Student: I have two sequences to start from. The target is an anti-sigma factor antagonist from Spartinivicinus, though the sequence may be only one domain of it.
Target sequence: MGQVFRVSEKHSFYLVKLHFDLDYKTSSPLMLRLNRLLADLNKDLVIDLSTVSYIDSAGLRVLLCLCKLVRGQGRQAFLMGLNSQPYGLIKLTKMAQHFHLIESVEQYYDICSALR
The starting binder is an antibody Fv with a heavy chain (HC) and a light chain (LC), each numbered straight along its sequence: VH: DVQLQESGPSLVKPSQTLSLTCSVTGDSKRRGYRSWIRKFPGNRLEYMGYVNRRGWSYYNPSLKSRISITRDTSKNQYYLDLNSVTTEDTATYYCANGAVVYWGQGTLVTVSA VL: DIVLTQSPATLSVTPGNSVSLSCRASQSGSNFLHWYQQKSHESPRLLIKFVSQRNSGIPSRFSGSGSGTDFTLSINSVETEDFGMYFCQQYYGNLYTFGGGTKLEIK

Predicted structure:
Amino acid sequence: MGQVFRVSEKHSFYLVKLHFDLDYKTSSPLMLRLNRLLADLNKDLVIDLSTVSYIDSAGLRVLLCLCKLVRGQGRQAFLMGLNSQPYGLIKLTKMAQHFHLIESVEQYYDICSALR
Amino acid sequence: DVQLQESGPSLVKPSQTLSLTCSVTGDSKRRGYRSWIRKFPGNRLEYMGYVNRRGWSYYNPSLKSRISITRDTSKNQYYLDLNSVTTEDTATYYCANGAVVYWGQGTLVTVSA
Amino acid sequence: DIVLTQSPATLSVTPGNSVSLSCRASQSGSNFLHWYQQKSHESPRLLIKFVSQRNSGIPSRFSGSGSGTDFTLSINSVETEDFGMYFCQQYYGNLYTFGGGTKLEIK
């Protein structure tokens, strides 16, 4: 699948920006690619969802699995810039407590007191 | 610097709604969300929830549907509503910045018949 | 849901002695584990962030340690200004959870 995403390394975290909907078609391929990318992760992970307009239950499951994977490595994962539909699904399913939700990298620095 | 001030009634009767206001001055727009915390008699603290810049709220599940945290951006004010209070809701209520670094002075609310 | 249990509930100490305060989480959460001090009639003050990092302006007699579910705040050579309440707090899942607190009082 021609799914495009960008990885940027910052001082305290990796930034992964997604540009496609997270649904049953895109979730498994994404998980496989990110698992391999994240195998040697030594920083927190910030997933930029600001250009993702739609997620379904499969997409939500992948986000949760990524958070658990990163946490298993002693790091934390953050979801940044949720749009209305993804936010609505997380609220409806009462899953917000399973994620670290932020609006910007400035909020990450505030929560983590991290170097910029 | 950001300054936070809680205001509202000091006495509320059981079954009523407790309504408090947090007024913010010296606004730092870099921190876009505000929290409410309460301290019970006996010094136990409970984080209640927050509202972000877009008005999206996140609540402690222990408060279920009784709680509402909202904002008025034109007044730079943040509101806590806690429905159907009982004497167990007697506490000192604080507002704080989203990172819980700056706290208001707190306001004691007593729930009593 | 994470529950933070602090012990002891009250700790009496003579100034000059050292103490350790315990915070135990019901399950593993995050390293976003912080310690606050609250003196009478004051708002809480952040002492230690991220388990072991002293906040700006906090005296070196305060230190934090721990991992997993067990965390400790240590105060070497307690001073009279240190008496008050101490809370641990964890940020996880967009919420902050507080421990029940430890009261540090003069013996």
Where does the binder sit?

Tutor: Structures and outcomes here are all computed, so the binding effects are plausible predictions, not measurements. Whether any of these antibodies really binds is unknown. In the model, HC covers one side of the site. Its R54 forms a salt bridge with target E103 and hydrogen-bonds to the backbone of target L82, while W56 lies against target L82, S84 and Y87. LC covers the other side. Its F32 sits among target Q76, F78, I111 and C112, and the N94 side chain hydrogen-bonds to the backbone of target A96, F99 and L101. The starting design is the first reference, and a substitution is carried forward only when its variant replaces the reference.

Student: Take LC N31→R, in CDR-L1. Does it leave predicted binding unchanged?

Tutor: No, predicted binding goes up, and by a large margin. N31 only grazes target G74 and Q76. R31 forms a salt bridge with target D44, which probably outweighs having another positive charge, target R75, close by. The variant becomes the reference, so R31 is carried forward.

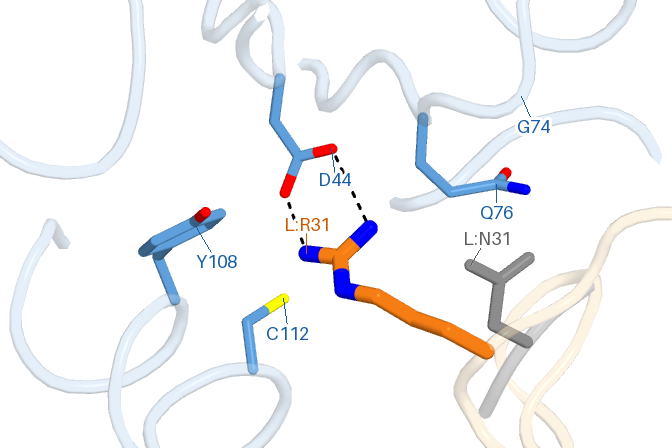
LC N31→R, with the old side chain in gray, the new one in orange and target residues, including D44, G74 and Q76, in blue. Dashes in these pictures mark polar contacts in a single prediction; the description keeps to bonds found in a majority of the models.

Student: Next is HC R54→Y, in CDR-H2. Would you be able to tell me whether it damages the modelled interface?

Tutor: Yes, predicted binding likely suffers, and badly. R54 holds target E103 through a salt bridge and reaches the backbone of target L82. Tyrosine has no positive charge to offer E103, which may be why the model no longer settles on a binding arrangement. R54 stays.

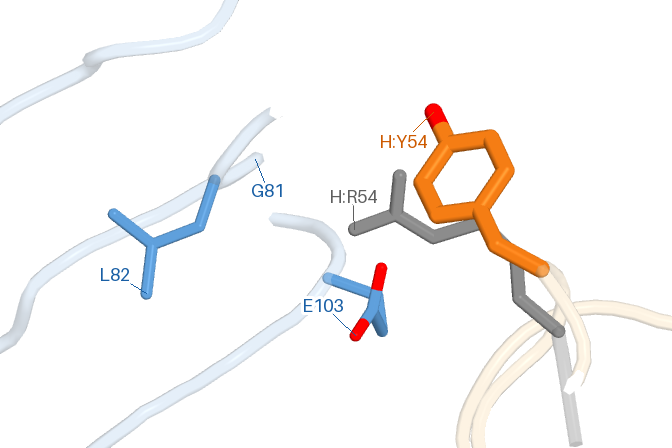
HC R54→Y, beside target G81, L82 and E103.

Student: What about HC R54→H/A99→R, which pairs a CDR-H2 substitution with one in CDR-H3? Is the variant likely to gain or lose affinity?

Tutor: It is predicted to lose affinity, a plain loss. H54 barely meets target E103, where R54 had a salt bridge and a hydrogen bond to the backbone of L82. Meanwhile R99 keeps A99's contact with target D110 and adds a salt bridge to it. The loss at 54 probably outweighs that gain, but R99 was never tried alone, so its own effect is unknown. The reference stands.

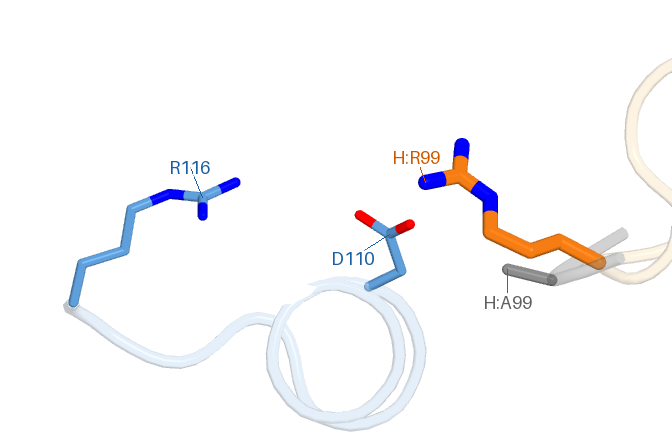
HC A99→R, from the paired variant, near target D110 and R116.

Student: Does LC K49→R, a framework substitution beside CDR-L2, leave predicted binding unchanged?

Tutor: No, predicted binding goes down. K49 lightly touches target A114, and R49 rests against target S113 instead. The positive charge is kept and contact looks no poorer, so the listed contacts don't explain the drop. K49 stays in the reference.

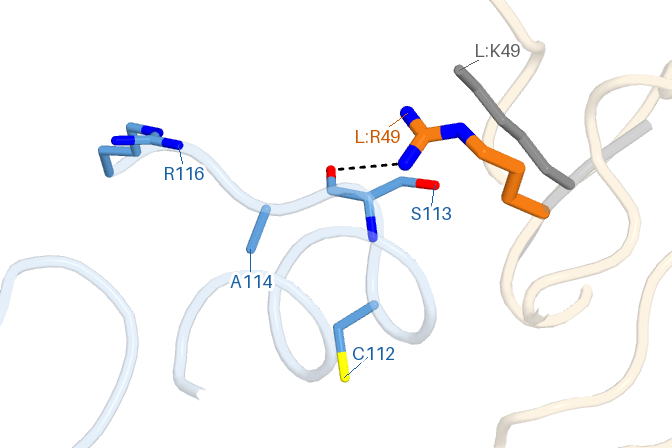
LC K49→R, near target C112, S113, A114 and R116.

Student: Would LC F32→N/Y96→K, with one substitution in CDR-L1 and one in CDR-L3, damage the predicted interface?

Tutor: Yes, predicted binding likely suffers, by a large margin. In the reference, F32 lies against target Q76 and C112, and Y96 just reaches target I111. Both replacements are more polar, a poor match for I111 and C112, and the model finds no dependable placement for the variant. The two arrive together, so the blame can't be divided. Neither is kept.

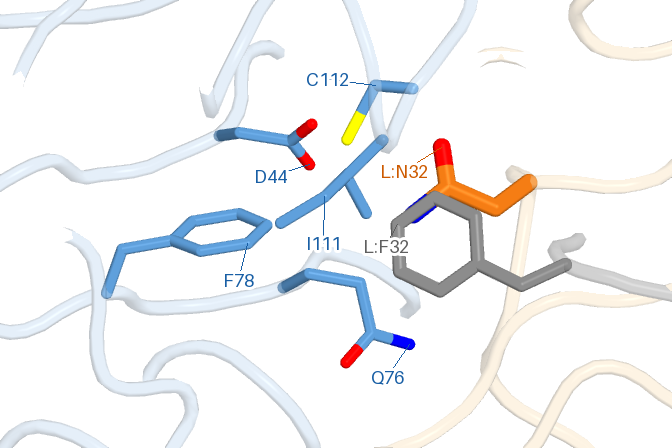
LC F32→N, from the paired variant, around target Q76, F78, I111 and C112.

Student: Assess HC Y50→H, in CDR-H2. Is it likely to gain or lose affinity?

Tutor: Likely to lose affinity, according to the prediction, though not drastically. Y50 makes only a light contact with target L101, and H50 makes no lasting one. Histidine is smaller and more polar, so it may suit leucine less well. LC Y92 picks up contact with target H100, but the variant still falls behind. Y50 remains.

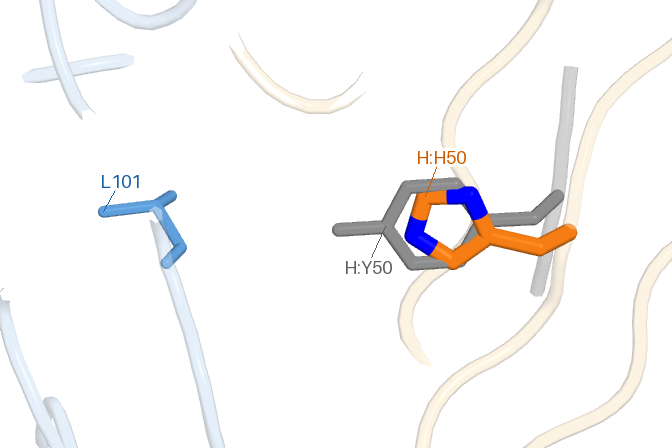
HC Y50→H, near target L101.

Student: Does HC R30→D, in CDR-H1, leave predicted binding unchanged? It reverses a charge.

Tutor: Yes, roughly unchanged in the prediction. Neither R30 nor D30 holds a steady contact with the target, which fits the flat result. The neighboring HC R31 gains a salt bridge with target D110, but it also lies near target R116, a like charge. The reference keeps R30.

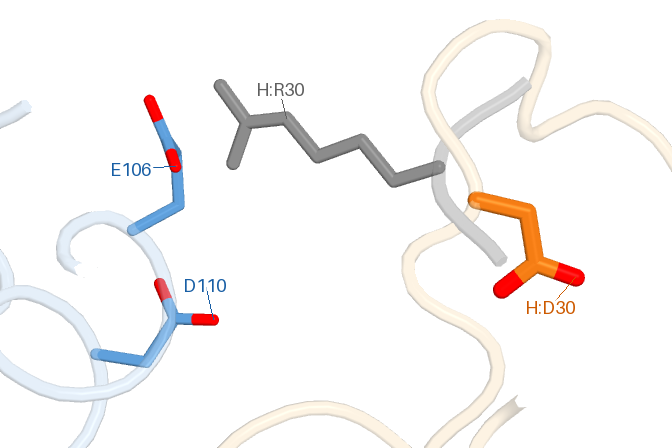
HC R30→D, with target E106 and D110 nearby.

Student: Now LC N94→L, in CDR-L3. Does it damage the predicted interface?

Tutor: Yes, predicted binding likely suffers, and heavily. The N94 side chain hydrogen-bonds to the backbone of target A96, F99 and L101. L94 still touches L101 but can't make those bonds, because its side chain is purely hydrocarbon. HC Y58 also loses its contact with target Y87. N94 stays for now.

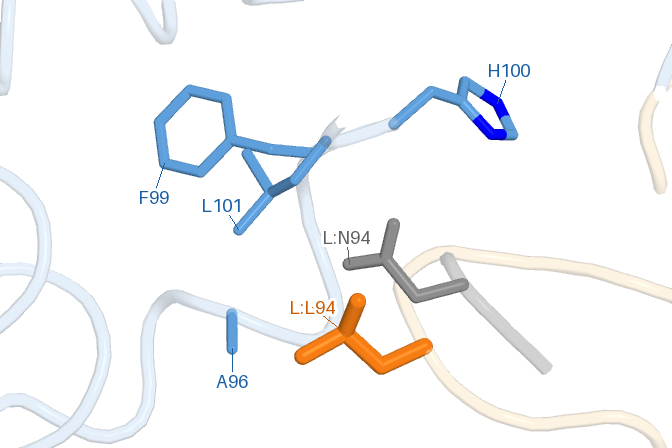
LC N94→L, beside target A96, F99, H100 and L101.

Student: Is the HC W56→E variant, in CDR-H2, likely to gain or lose affinity?

Tutor: It is predicted to lose affinity, and the loss is large. W56 spreads a broad aromatic surface over target N83, S84 and Y87. Glutamate is smaller and negatively charged, so it probably can't replace that surface, and the model gives no reliable arrangement for the variant. W56 stays.

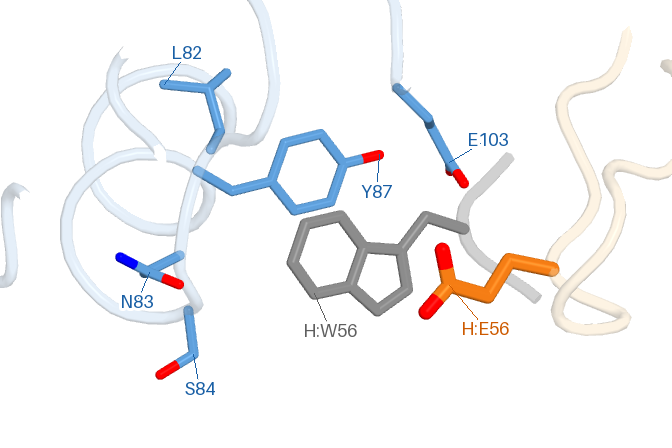
HC W56→E, near target L82, N83, S84, Y87 and E103.

Student: Back to LC 94. Does N94→R leave predicted binding unchanged? Arginine can at least form hydrogen bonds.

Tutor: No, predicted binding goes down, again by a large margin. No trustworthy arrangement emerges, so N94's bonds to the backbone of target A96, F99 and L101 have no visible replacement. Arginine is polar, but it is also long and charged, and that bulk may be the trouble. The reference is unchanged.

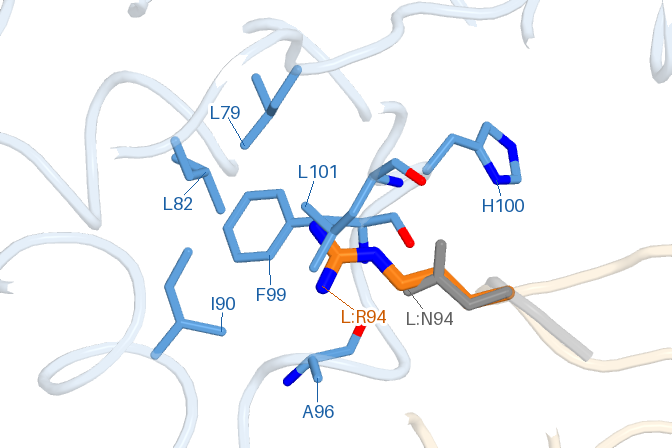
LC N94→R, laid onto the earlier design's pose near target A96, F99, H100 and L101.

Student: And LC N94→W? Would that damage the interface too?

Tutor: Yes, predicted binding likely suffers, though less severely than with leucine or arginine. W94 lies against target A96 and Q97, and its backbone bonds to the backbone of target F99. LC K49 also touches target A114. What disappears is the set of side-chain hydrogen bonds N94 made, and the new surface contact seems not to make up for them. N94 holds its place.

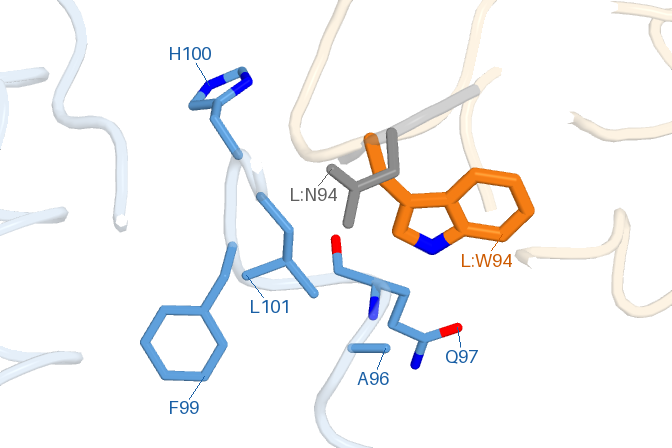
LC N94→W, near target A96, Q97, F99, H100 and L101.

Student: Consider HC A99→N/LC N94→S, which joins the two CDR3 loops in one variant. Is it likely to gain or lose affinity?

Tutor: Likely to gain affinity, by a plain predicted margin. N99 keeps A99's contact with target D110 and adds a side-chain hydrogen bond to its backbone. The S94 side chain still bonds to the backbone of target F99 and L101, though no longer to A96, and its own backbone bonds to that of F99. Serine is small and polar, which may let it keep this role. The substitutions weren't separated, so the credit is shared. Both join R31 in the new reference.

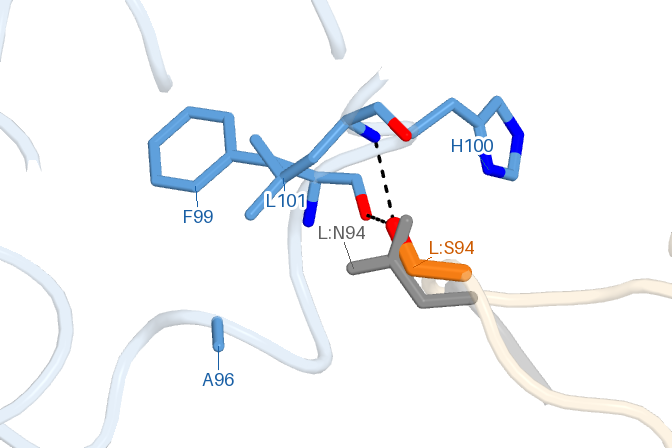
LC N94→S, from the paired variant, near target A96, F99, H100 and L101.

Student: Does LC F32→L, in CDR-L1, leave predicted binding unchanged?

Tutor: No, predicted binding goes up, again plainly. F32 touches target Q76, F78 and C112, while L32 touches Q76, I111 and C112. Leucine stays nonpolar in a smaller shape, which may suit this patch. Around it, the G29 backbone bonds to target Q76, LC Y91 reaches F78 and HC P61 meets Q97. L32 enters the reference.

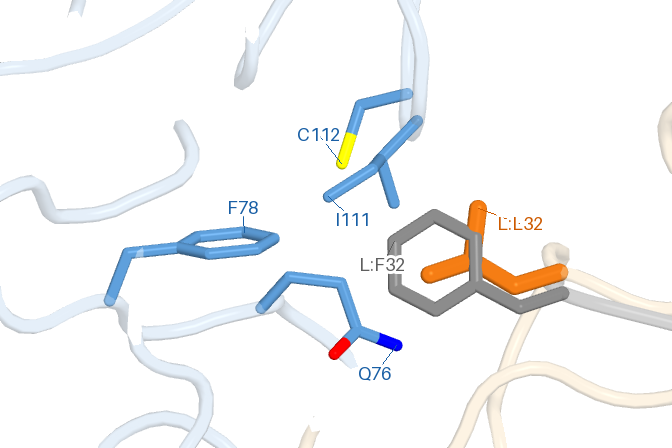
LC F32→L, among target Q76, F78, I111 and C112.

Student: Would LC Q53→E, in CDR-L2, damage the predicted interface?

Tutor: No, predicted binding likely holds at about the same level. Neither Q53 nor E53 keeps a steady contact with the target, so the added negative charge has little to act on. HC Y102 gains contact with target R116, without a clear benefit. Q53 stays.

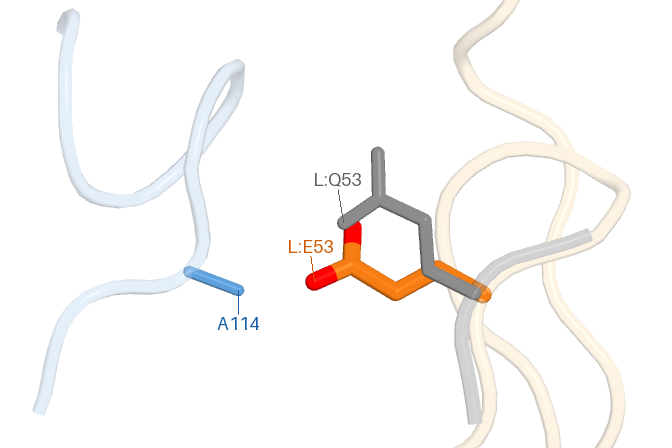
LC Q53→E, with target A114 nearby.

Student: Is the LC G29→V variant, in CDR-L1, likely to gain or lose affinity?

Tutor: It is predicted to lose affinity, by a wide margin. In the reference, the G29 backbone hydrogen-bonds to target Q76. With valine, the model can't place the binder with any confidence. Valine adds a branched side chain where glycine has none, and that extra bulk may disturb the close approach. G29 is retained.

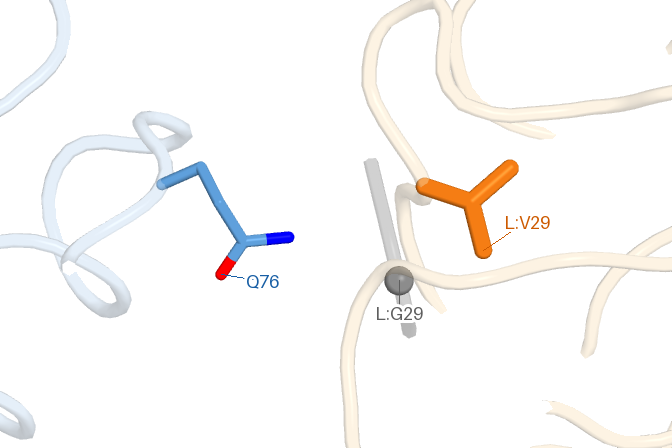
LC G29→V, beside target Q76.

Student: Does HC Y58→I, in CDR-H2, leave predicted binding unchanged?

Tutor: Yes, about unchanged. Y58 lies against target Y87 and L101, and I58 shifts to target A96. HC W56 loses its touch on target L82, while LC L95 gains one on Q97. These exchanges may roughly cancel, as isoleucine still offers a nonpolar surface. The reference keeps Y58.

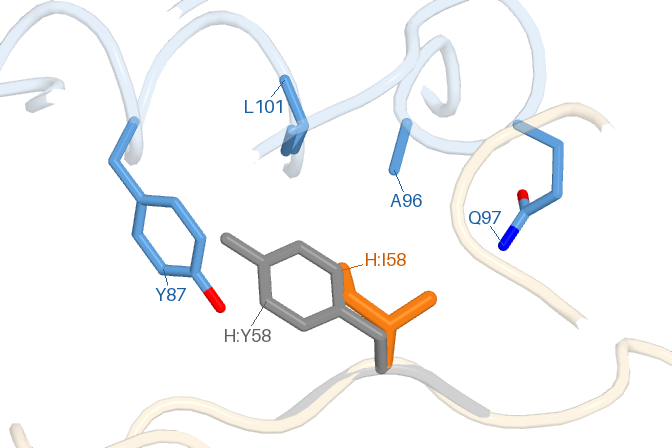
HC Y58→I, near target Y87, A96, Q97 and L101.

Student: Would LC G93→F, in CDR-L3, damage the predicted interface?

Tutor: Yes, predicted binding likely suffers, and severely. F93 keeps the backbone hydrogen bond to target H100 and adds contact with target R71, Q97 and H98. Yet three contacts vanish elsewhere: HC P61 with Q97, the G29 backbone with Q76, and the LC S30 side chain with the backbone of G74. The large ring probably gains its own contacts at the expense of its neighbors'. G93 stays.

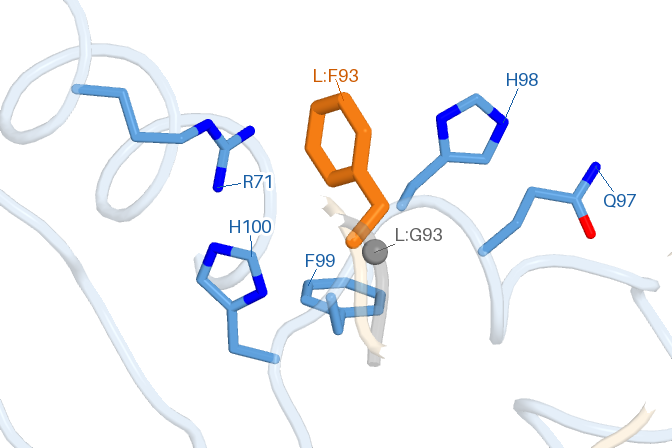
LC G93→F, near target R71, Q97, H98, F99 and H100.

Student: Which design comes out on top, then?

Tutor: The reference carrying LC N31→R, HC A99→N, LC N94→S and LC F32→L. It is predicted to bind far better than the start, with a confidently modelled interface.
Best design: VH: DVQLQESGPSLVKPSQTLSLTCSVTGDSKRRGYRSWIRKFPGNRLEYMGYVNRRGWSYYNPSLKSRISITRDTSKNQYYLDLNSVTTEDTATYYCANGNVVYWGQGTLVTVSA VL: DIVLTQSPATLSVTPGNSVSLSCRASQSGSRLLHWYQQKSHESPRLLIKFVSQRNSGIPSRFSGSGSGTDFTLSINSVETEDFGMYFCQQYYGSLYTFGGGTKLEIK

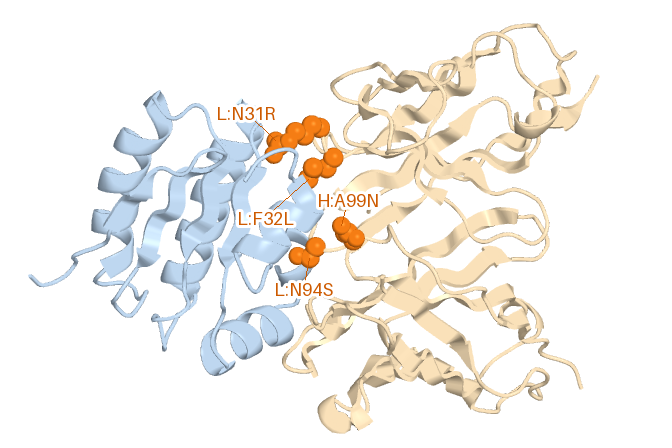
The whole final complex, with the target in pale blue, the binder in pale orange and the side chains that differ from the start as orange spheres.

Student: So what does this target want from a binder?

Tutor: The predictions favor charge where the target offers the opposite charge: arginine at LC 31 for target D44, and arginine at HC 54 for target E103 and the backbone of L82. Tyrosine at 54 fares far worse, and histidine does worse in a paired variant. They favor a broad aromatic at HC 56 over target L82 to Y87, and a nonpolar side chain at LC 32, with leucine ahead of phenylalanine. At LC 94, they favor a small polar residue that can bond to the backbone of target F99 and L101. Leucine, arginine and tryptophan all lose ground there, while serine's gain came together with HC A99→N, so neither has proven its worth alone. LC 29 and 93 are best left as glycine, judging by one bulky replacement at each. HC Y50 and LC K49 are also better kept, though the reason at 49 is unclear. HC 30, HC 58 and LC 53 tolerate the changes tried, so they look like less promising places to seek gains. Above all, avoid giving up the HC 54 or LC 94 hydrogen bonds for mere surface contact, or adding bulk where the loops come close to the target.